# A minibinder against a Bacteroidota cyclic nucleotide-binding protein

A loop tryptophan, set between stretches of helical surface, is the landmark of this site on a cyclic nucleotide-binding protein from Bacteroidota. The binder is a helical miniprotein of 88 residues. All structures and effects here come from a structure prediction model, and real binding may differ.

Target: MIAQVIAYFNSICSMPAELVADLERLVEIKELKKDDFLLKAGKISNHASWILKGLVRSFYLKDTEEITTKFLWEGATVTSVYSFYSRKPGNENIVALEDTTLAMLRFDDLQYLYKNHPVFNYIGRVITEQYLYMLEIEVYNLRKQKAEDRYQFIVKHLPDLLQRVPLKYLATYLGMNLETLSRIRAKR

Starting binder: RRFTPDDAWEEIKRLERRLEEALRRSGDPELRRLLRLVRDVRRETSPDDPRVLFFLYFILQEALSFIFRLAARGGEDASELYAILFRR

Co-folded model of the target and the binder:
Amino acid sequence: MIAQVIAYFNSICSMPAELVADLERLVEIKELKKDDFLLKAGKISNHASWILKGLVRSFYLKDTEEITTKFLWEGATVTSVYSFYSRKPGNENIVALEDTTLAMLRFDDLQYLYKNHPVFNYIGRVITEQYLYMLEIEVYNLRKQKAEDRYQFIVKHLPDLLQRVPLKYLATYLGMNLETLSRIRAKR
Amino acid sequence: RRFTPDDAWEEIKRLERRLEEALRRSGDPELRRLLRLVRDVRRETSPDDPRVLFFLYFILQEALSFIFRLAARGGEDASELYAILFRR
């Protein structure tokens, strides 16, 4: 299990043995059952995580309404950016939609690795830059597209996502009520 | 300056070229599936199509997922593919 995330880091930049040894000691494996929370609103996010198997949903509450911001699956980096880096509670919930296995590094262990391993600083920068690039695309997407167009793309090109994600959570991701989405799906 | 549909469309074309290059070195079925997705998006859209931004987001997430799984299998192909797909 740990070997998988170490292999991923190695694919970015070859790691010396002492870095690999530290990672093997510091990486924690977490198992979540379907519907288990990785993070609840009001808590501080203490880990940067990578999904080894499974799928999670990120959401926050606007009054009583759930707003889904992301679906993340195998290979994704999972953290609540504000809470993790500011070390303050945030409003984000992260929940498993299926049985999920994560490789995790605590915030303090991550700082230790950055201080003691220049190669891991490079790896961390590359991962962070990729994450930031995808966030920029995501922000522009939410401002520029109709929900129905996003749904039709998912139906046509990402059928595995439709199988893995309950329709109700897809509706909150698209910004549609479930009844409207159900009618659109039924017309197909 | 803002990231535009034209920027996203150019990125999709770049990814198509880089995935074709990678596929010539590897016969991986997941790589073929990703290339098919990229090709379908390029063929169904145009430089001014605002939907391209949404499509690019999911293409990149699929590409990262593929690299992650490829790295887990061992060998040098994952680091080579990472460089091809994400190094500008």

The binder's third helix runs across the site. Its Phe54 sits among the target's Phe153, Ile154 and Tyr173, its middle passes that tryptophan, Trp73, and its Phe68 reaches the target's Tyr8 and Leu52. Substitutions are always in the binder, and each mutant is compared with the reference, the best design up to that point.

## Pro60 and Tyr68

With proline in place of Leu60 and tyrosine in place of Phe68, predicted affinity falls. Leu60 rests on the target's Tyr133 and Met134, whereas proline finds no steady partner and probably strains the middle of helix 3. Tyr68 stays against the target's Tyr8 but leaves Leu52. This mutant alone cannot apportion the loss.

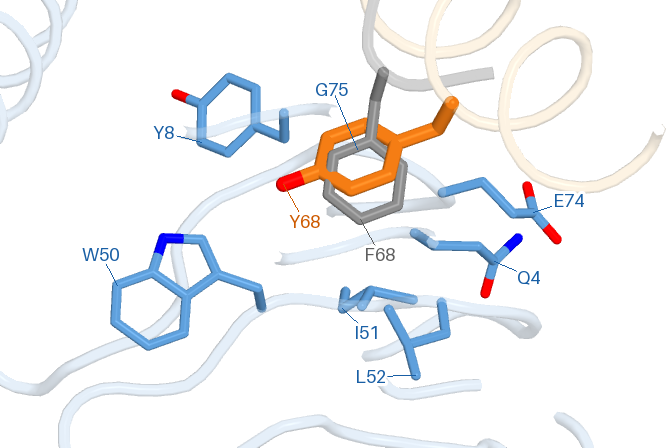
Tyrosine in place of Phe68, with the old side chain gray, the new one orange, and target residues including Gln4, Tyr8 and Leu52 blue. In every panel, a dashed line is a polar contact in that particular model; the discussion ignores those that don't recur across predictions.

## Phe51

Phenylalanine in place of Arg51 leaves predicted affinity about level. At the start of helix 3, arginine lies against the target's Asp149, and the ring extends that contact to Gln145, Arg150 and Phe153. The extra packing may merely offset losing a positive charge beside the aspartate.

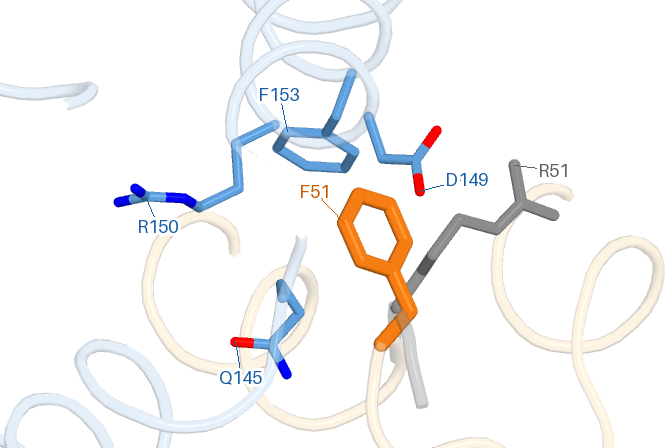
Phenylalanine in place of Arg51, beside the target's Gln145, Asp149, Arg150 and Phe153.

## Pro44, Tyr54 and Gly71

This mutant has proline in place of Glu44, tyrosine in place of Phe54 and glycine in place of Ala71, and is predicted to bind worse. Position 44, in helix 2, gives up its salt bridge to the target's Lys156, though the binder's Asp40 forms one instead. Tyr54 no longer reaches the target's Ile154 and Tyr173, and Gly71 only grazes its Ala7. A hydroxyl may suit the hydrophobic pocket poorly, but any of the three could be responsible.

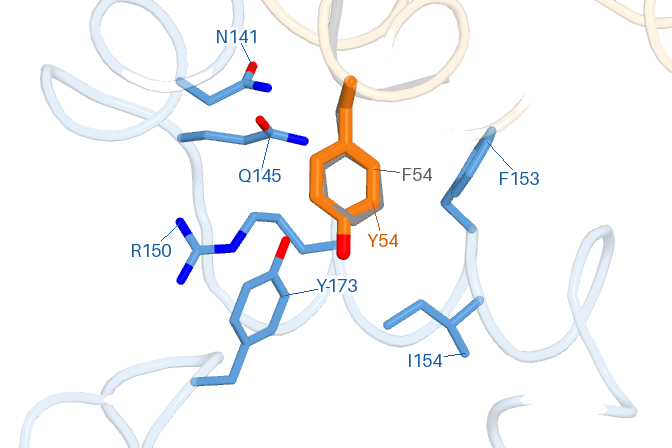
Tyrosine in place of Phe54, with the target's Asn141, Phe153, Ile154 and Tyr173.

## Ile68

Predicted affinity hardly moves with isoleucine in place of Phe68. The branched side chain loses the target's Tyr8, keeps Gln4, Leu52 and Gly75, and adds Glu74. An aromatic ring seems dispensable here in the starting design.

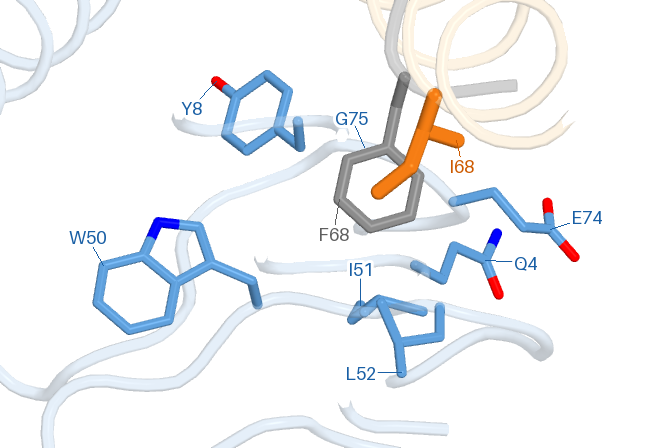
Isoleucine in place of Phe68, near the target's Gln4, Tyr8, Leu52 and Glu74.

## Tyr68

On its own, tyrosine in place of Phe68 is predicted to bind about as well as the reference. It retains the ring's packing and adds hydrogen bonds to the target's Gln4 and Leu52 backbone, which perhaps just repay the cost of taking a hydroxyl out of water. That points to proline as the liability in the first mutant.

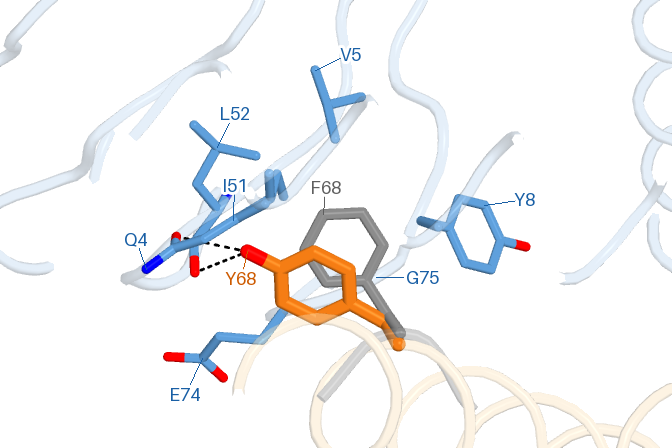
Tyrosine in place of Phe68, among the target's Gln4, Tyr8, Leu52 and Gly75.

## Ile56 and Glu61

Isoleucine in place of Leu56, with glutamate in place of Gln61, makes little difference to predicted affinity. Ile56 has only a glancing contact with the target's Ile137, where leucine sits snugly. Glu61 stays on the target's Trp73 and reaches Met134, but loses the hydrogen bond to the Phe71 backbone, as expected if glutamine is the donor. The starting design remains the reference.

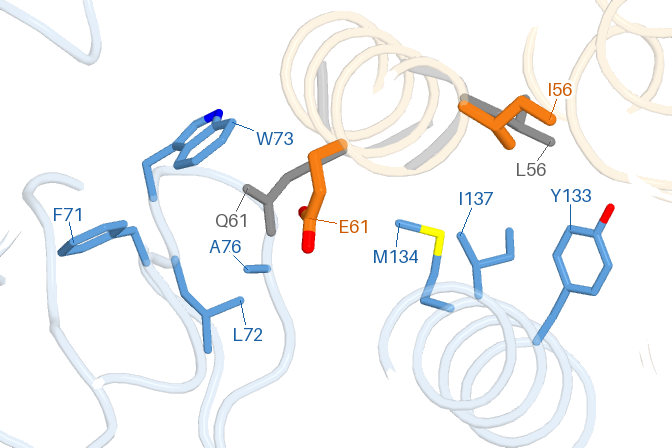
Isoleucine in place of Leu56 and glutamate in place of Gln61, with the target's Phe71, Trp73, Met134 and Ile137.

## Asp11 and Gln64

With aspartate in place of Glu11 and glutamine in place of Leu64, predicted affinity rises sharply. In helix 1, glutamate only brushes the target's Tyr133, while the shorter aspartate hydrogen-bonds to it. Gln64 trades leucine's packing against the target's Gln130 for a hydrogen bond to the Gly75 backbone. Both plausibly satisfy polar groups that the interface covers, though their shares cannot be separated. Both carry forward in the new reference.

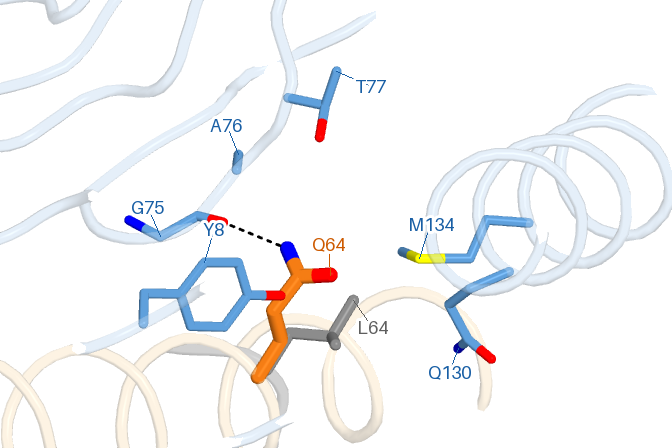
Glutamine in place of Leu64, near the target's Gly75, Ala76 and Gln130.

## Tyr2, Arg3 and Trp58

Putting tyrosine in place of Arg2, arginine in place of Phe3 and tryptophan in place of Phe58 makes predicted affinity fall steeply. In the N-terminal loop, Tyr2 keeps the contact with the target's Tyr140, but Arg3 abandons Ile137 and Tyr140, a patch better suited to a hydrophobic ring. Trp58 retains the target's Trp73, Leu158, Leu161 and Tyr173 and adds Phe153. Lost packing at position 3 and crowding at 58 are both possible causes.

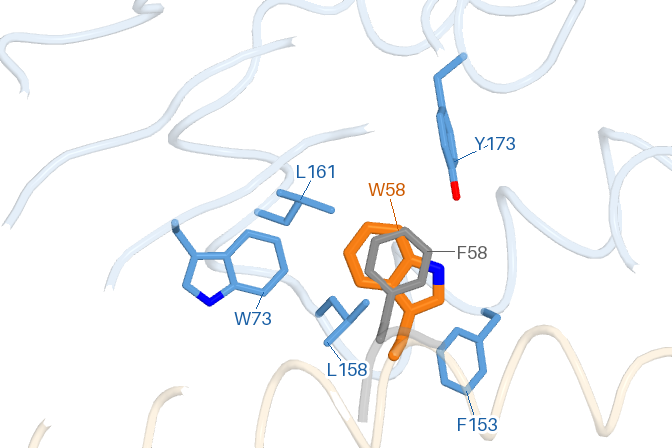
Tryptophan in place of Phe58, among the target's Trp73, Phe153, Leu158, Leu161 and Tyr173.

## His51 and Leu68

The mutant with histidine in place of Arg51 and leucine in place of Phe68 is predicted to bind worse. His51 lies against the target's Asp149, without the reference's Phe153 contact or backbone hydrogen bond to Gln145. Leu68 exchanges the target's Gln4 for Glu74. Both positions have tolerated other residues, and these modest shifts do not identify the cause.

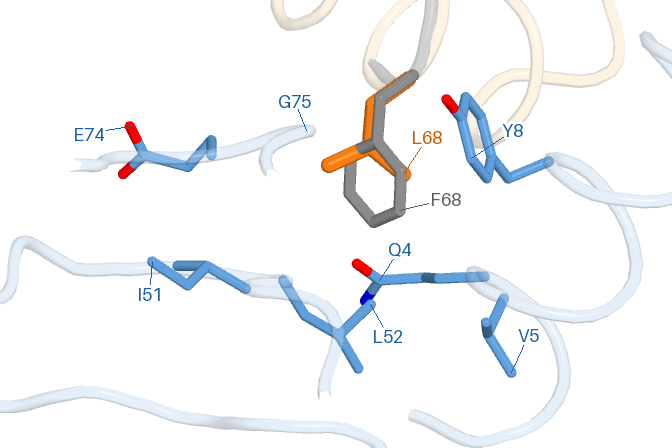
Leucine in place of Phe68, with the target's Gln4, Tyr8, Leu52 and Glu74.

## Leu2, Lys44 and Lys57

Predicted affinity falls with leucine in place of Arg2, lysine in place of Glu44 and lysine in place of Tyr57. Leu2 leaves the target's Tyr140, and Lys44 faces the like charge of Lys156, which again pairs with the binder's Asp40. Lys57 gains a salt bridge to the target's Glu138 but surrenders the ring's packing on Met134 and Ile137. An ion pair may be poor compensation for that hydrophobic cover, though the effects are entangled.

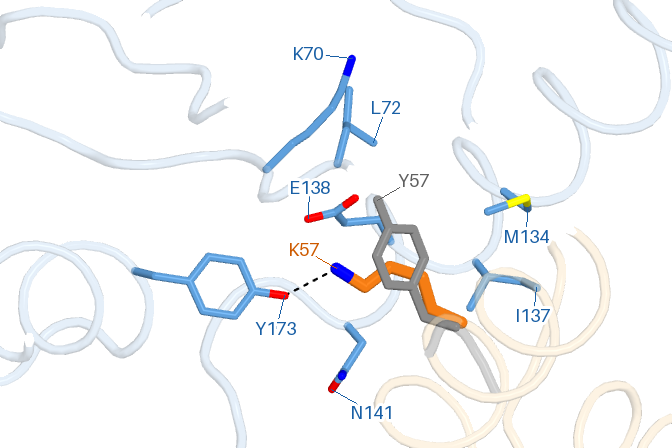
Lysine in place of Tyr57, beside the target's Met134, Ile137 and Glu138.

## Leu44

Leucine in place of Glu44 is predicted to bind worse. Glutamate forms a salt bridge with the target's Lys156 and a hydrogen bond with His157, while leucine makes no lasting contact. The neighbouring binder residue Val41 also comes away from Phe153 and His157. This edge of the site appears to prefer a polar partner.

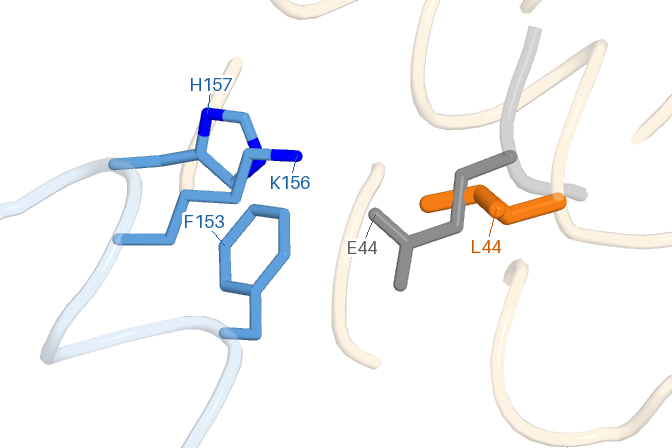
Leucine in place of Glu44, opposite the target's Phe153, Lys156 and His157.

## Phe60 and Leu79

Phenylalanine in place of Leu60 and leucine in place of Ser79 together bring a large fall in predicted affinity. Phe60 meets the same target residues as leucine, Tyr133 and Met134, and Leu79 in helix 4 adds the target's Ile12 to its Ser11 contact. These contacts do not explain the loss, although extra bulk could disturb how the helices seat.

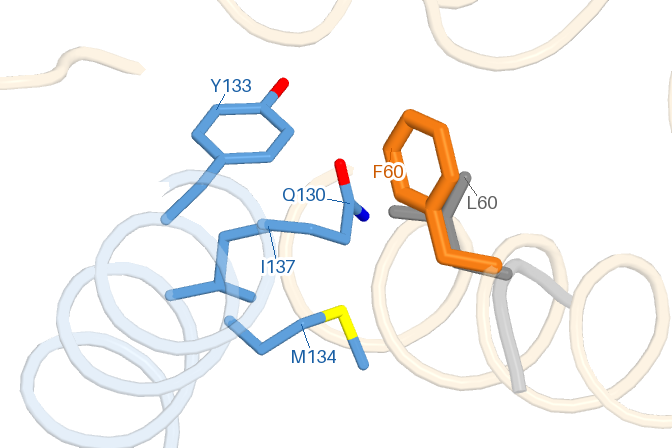
Phenylalanine in place of Leu60, with the target's Gln130, Tyr133, Met134 and Ile137.

## Leu57, Glu61 and Ile68

With leucine in place of Tyr57, glutamate in place of Gln61 and isoleucine in place of Phe68, the mutant is predicted to bind far worse. The model cannot place it on the target with confidence, so there are no new contacts to read. Glu61 and Ile68 were each tolerated in earlier mutants. Suspicion therefore falls on losing Tyr57's cover of the target's Met134 and Ile137, or on disturbing three points along helix 3 at once.

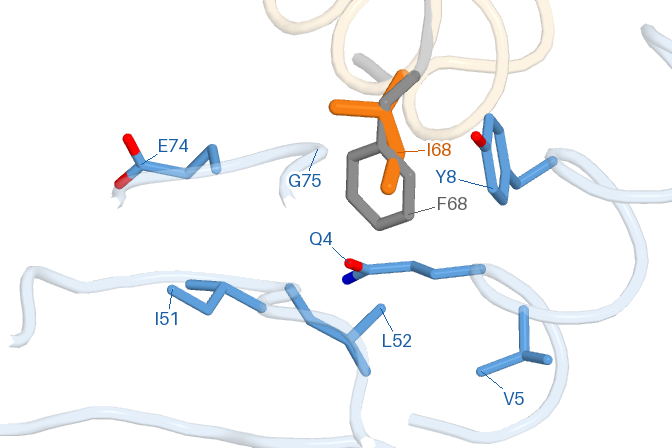
Isoleucine in place of Phe68, with the target's Gln4, Tyr8, Leu52 and Gly75.

## Pro53

Predicted affinity rises with proline in place of Leu53. Like leucine, it rests on the target's Tyr140, and its backbone regains a hydrogen bond to Asn141 that the reference had lost. The binder's Phe54 now reaches the target's Leu174, and Tyr57 hydrogen-bonds to Glu138. Position 53 lies in the first turn of helix 3, where proline can probably stiffen the backbone without breaking the helix. This mutant becomes the reference.

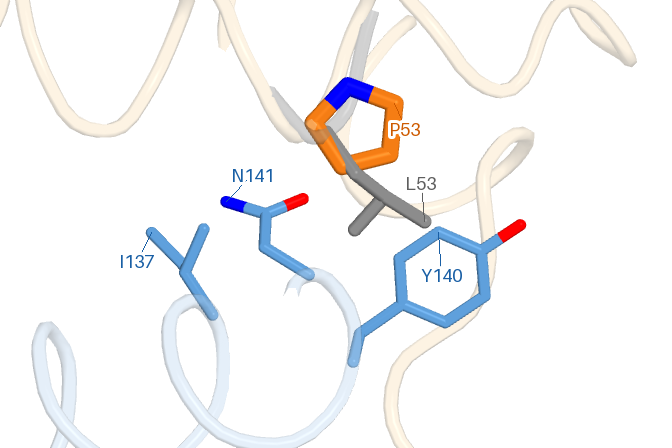
Proline in place of Leu53, beside the target's Ile137, Tyr140 and Asn141.

## His1, Arg44 and Tyr55

The combination of histidine in place of Arg1, arginine in place of Glu44 and tyrosine in place of Phe55 is predicted to bind better. Position 1 stays clear of the target, and Tyr55 keeps the contact with its Phe153. Arg44 replaces a salt bridge with a like charge near the target's Lys156. Meanwhile the binder's Asp40 engages Lys156 and His157, and its Arg33 bonds to the His157 backbone. Asp40 does the same in the Pro44 and Lys44 mutants, so it cannot by itself explain the gain. All three substitutions carry forward, with none singled out.

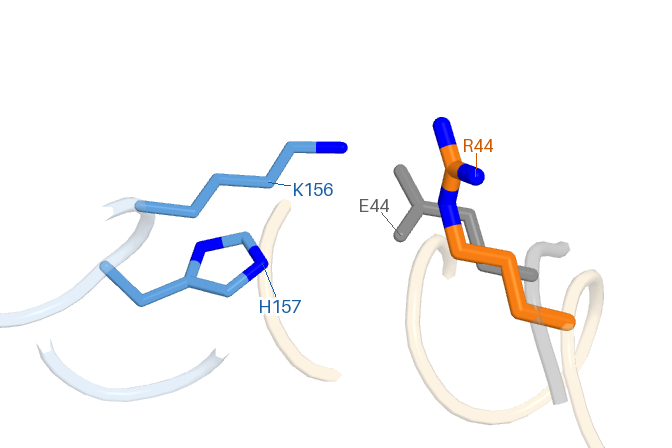
Arginine in place of Glu44, near the target's Lys156 and His157.

## Tyr33, Ala54 and Met56

Predicted affinity falls a long way with tyrosine in place of Arg33, alanine in place of Phe54 and methionine in place of Leu56. Tyr33 preserves the hydrogen bond to the target's His157 backbone, and Met56 only skims Tyr133 and Ile137. Ala54 cannot reach the target's Phe153, Ile154, Tyr173 or Leu174, and that vacated pocket is the likeliest cause.

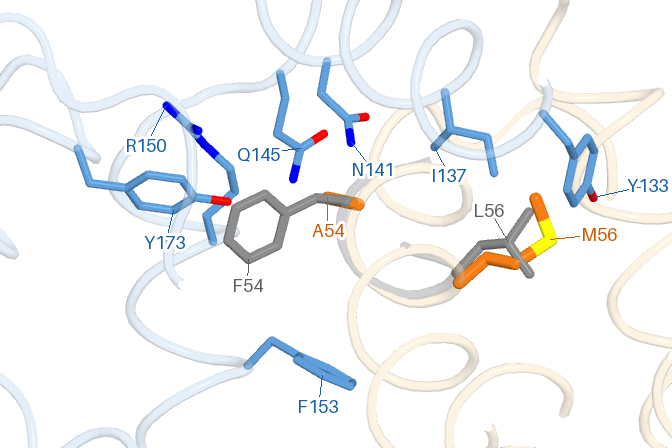
Alanine in place of Phe54 and methionine in place of Leu56, with the target's Ile137, Asn141, Phe153 and Tyr173.

## His54

Histidine in place of Phe54 is predicted to bind much worse. Its backbone still bonds to the target's Asn141, but the smaller, polar ring lies against Gln145, Arg150 and Phe153, away from Ile154, Tyr173 and Leu174. The binder's Arg51 also loses its salt bridge to the target's Asp149. Tyrosine and alanine likewise miss Ile154 and Tyr173, suggesting that this pocket needs a large, wholly nonpolar side chain.

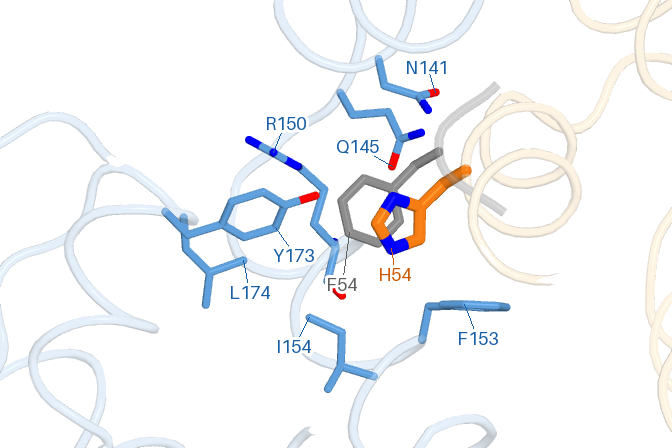
Histidine in place of Phe54, with the target's Phe153, Ile154, Tyr173 and Leu174.

## The final design

The best design carries His1, Asp11, Arg44, Pro53, Tyr55 and Gln64. It is predicted to bind far better than the starting binder, with a confidently modelled interface.

Final binder: HRFTPDDAWEDIKRLERRLEEALRRSGDPELRRLLRLVRDVRRRTSPDDPRVPFYLYFILQEAQSFIFRLAARGGEDASELYAILFRR

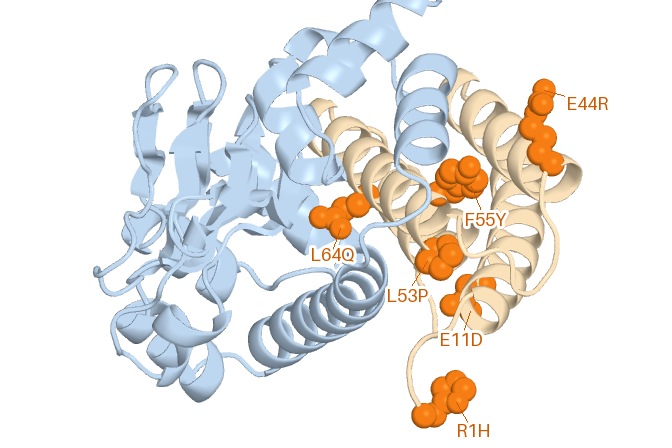
The final complex, with the target pale blue, the binder pale orange and side chains that differ from the start as orange spheres.

## What this target wants

The predictions favor a binder anchored by helix 3, with Phe54 in the pocket formed by the target's Phe153, Ile154, Tyr173 and Leu174. Alongside it, the binder's Phe58 meets the target's Trp73, while Tyr57 and Leu60 cover Met134 and its neighbours and Phe3 covers Ile137. The case for keeping those four rests on mutants with several substitutions.

Around this hydrophobic core, the models favor hydrogen-bonding side chains: Gln64 for the target's Gly75 backbone together with Asp11 for its Tyr133, and polar residues on helix 2 facing its Lys156 and His157. Proline suits position 53, and position 68 accepts phenylalanine, tyrosine or isoleucine in the starting design.

The predictions argue against a small or polar residue at 54, leucine at 44 and, by inference, proline in the middle of helix 3. Added bulk at 58, 60 or 79 also deserves caution, since mutants that have it are predicted to bind far worse.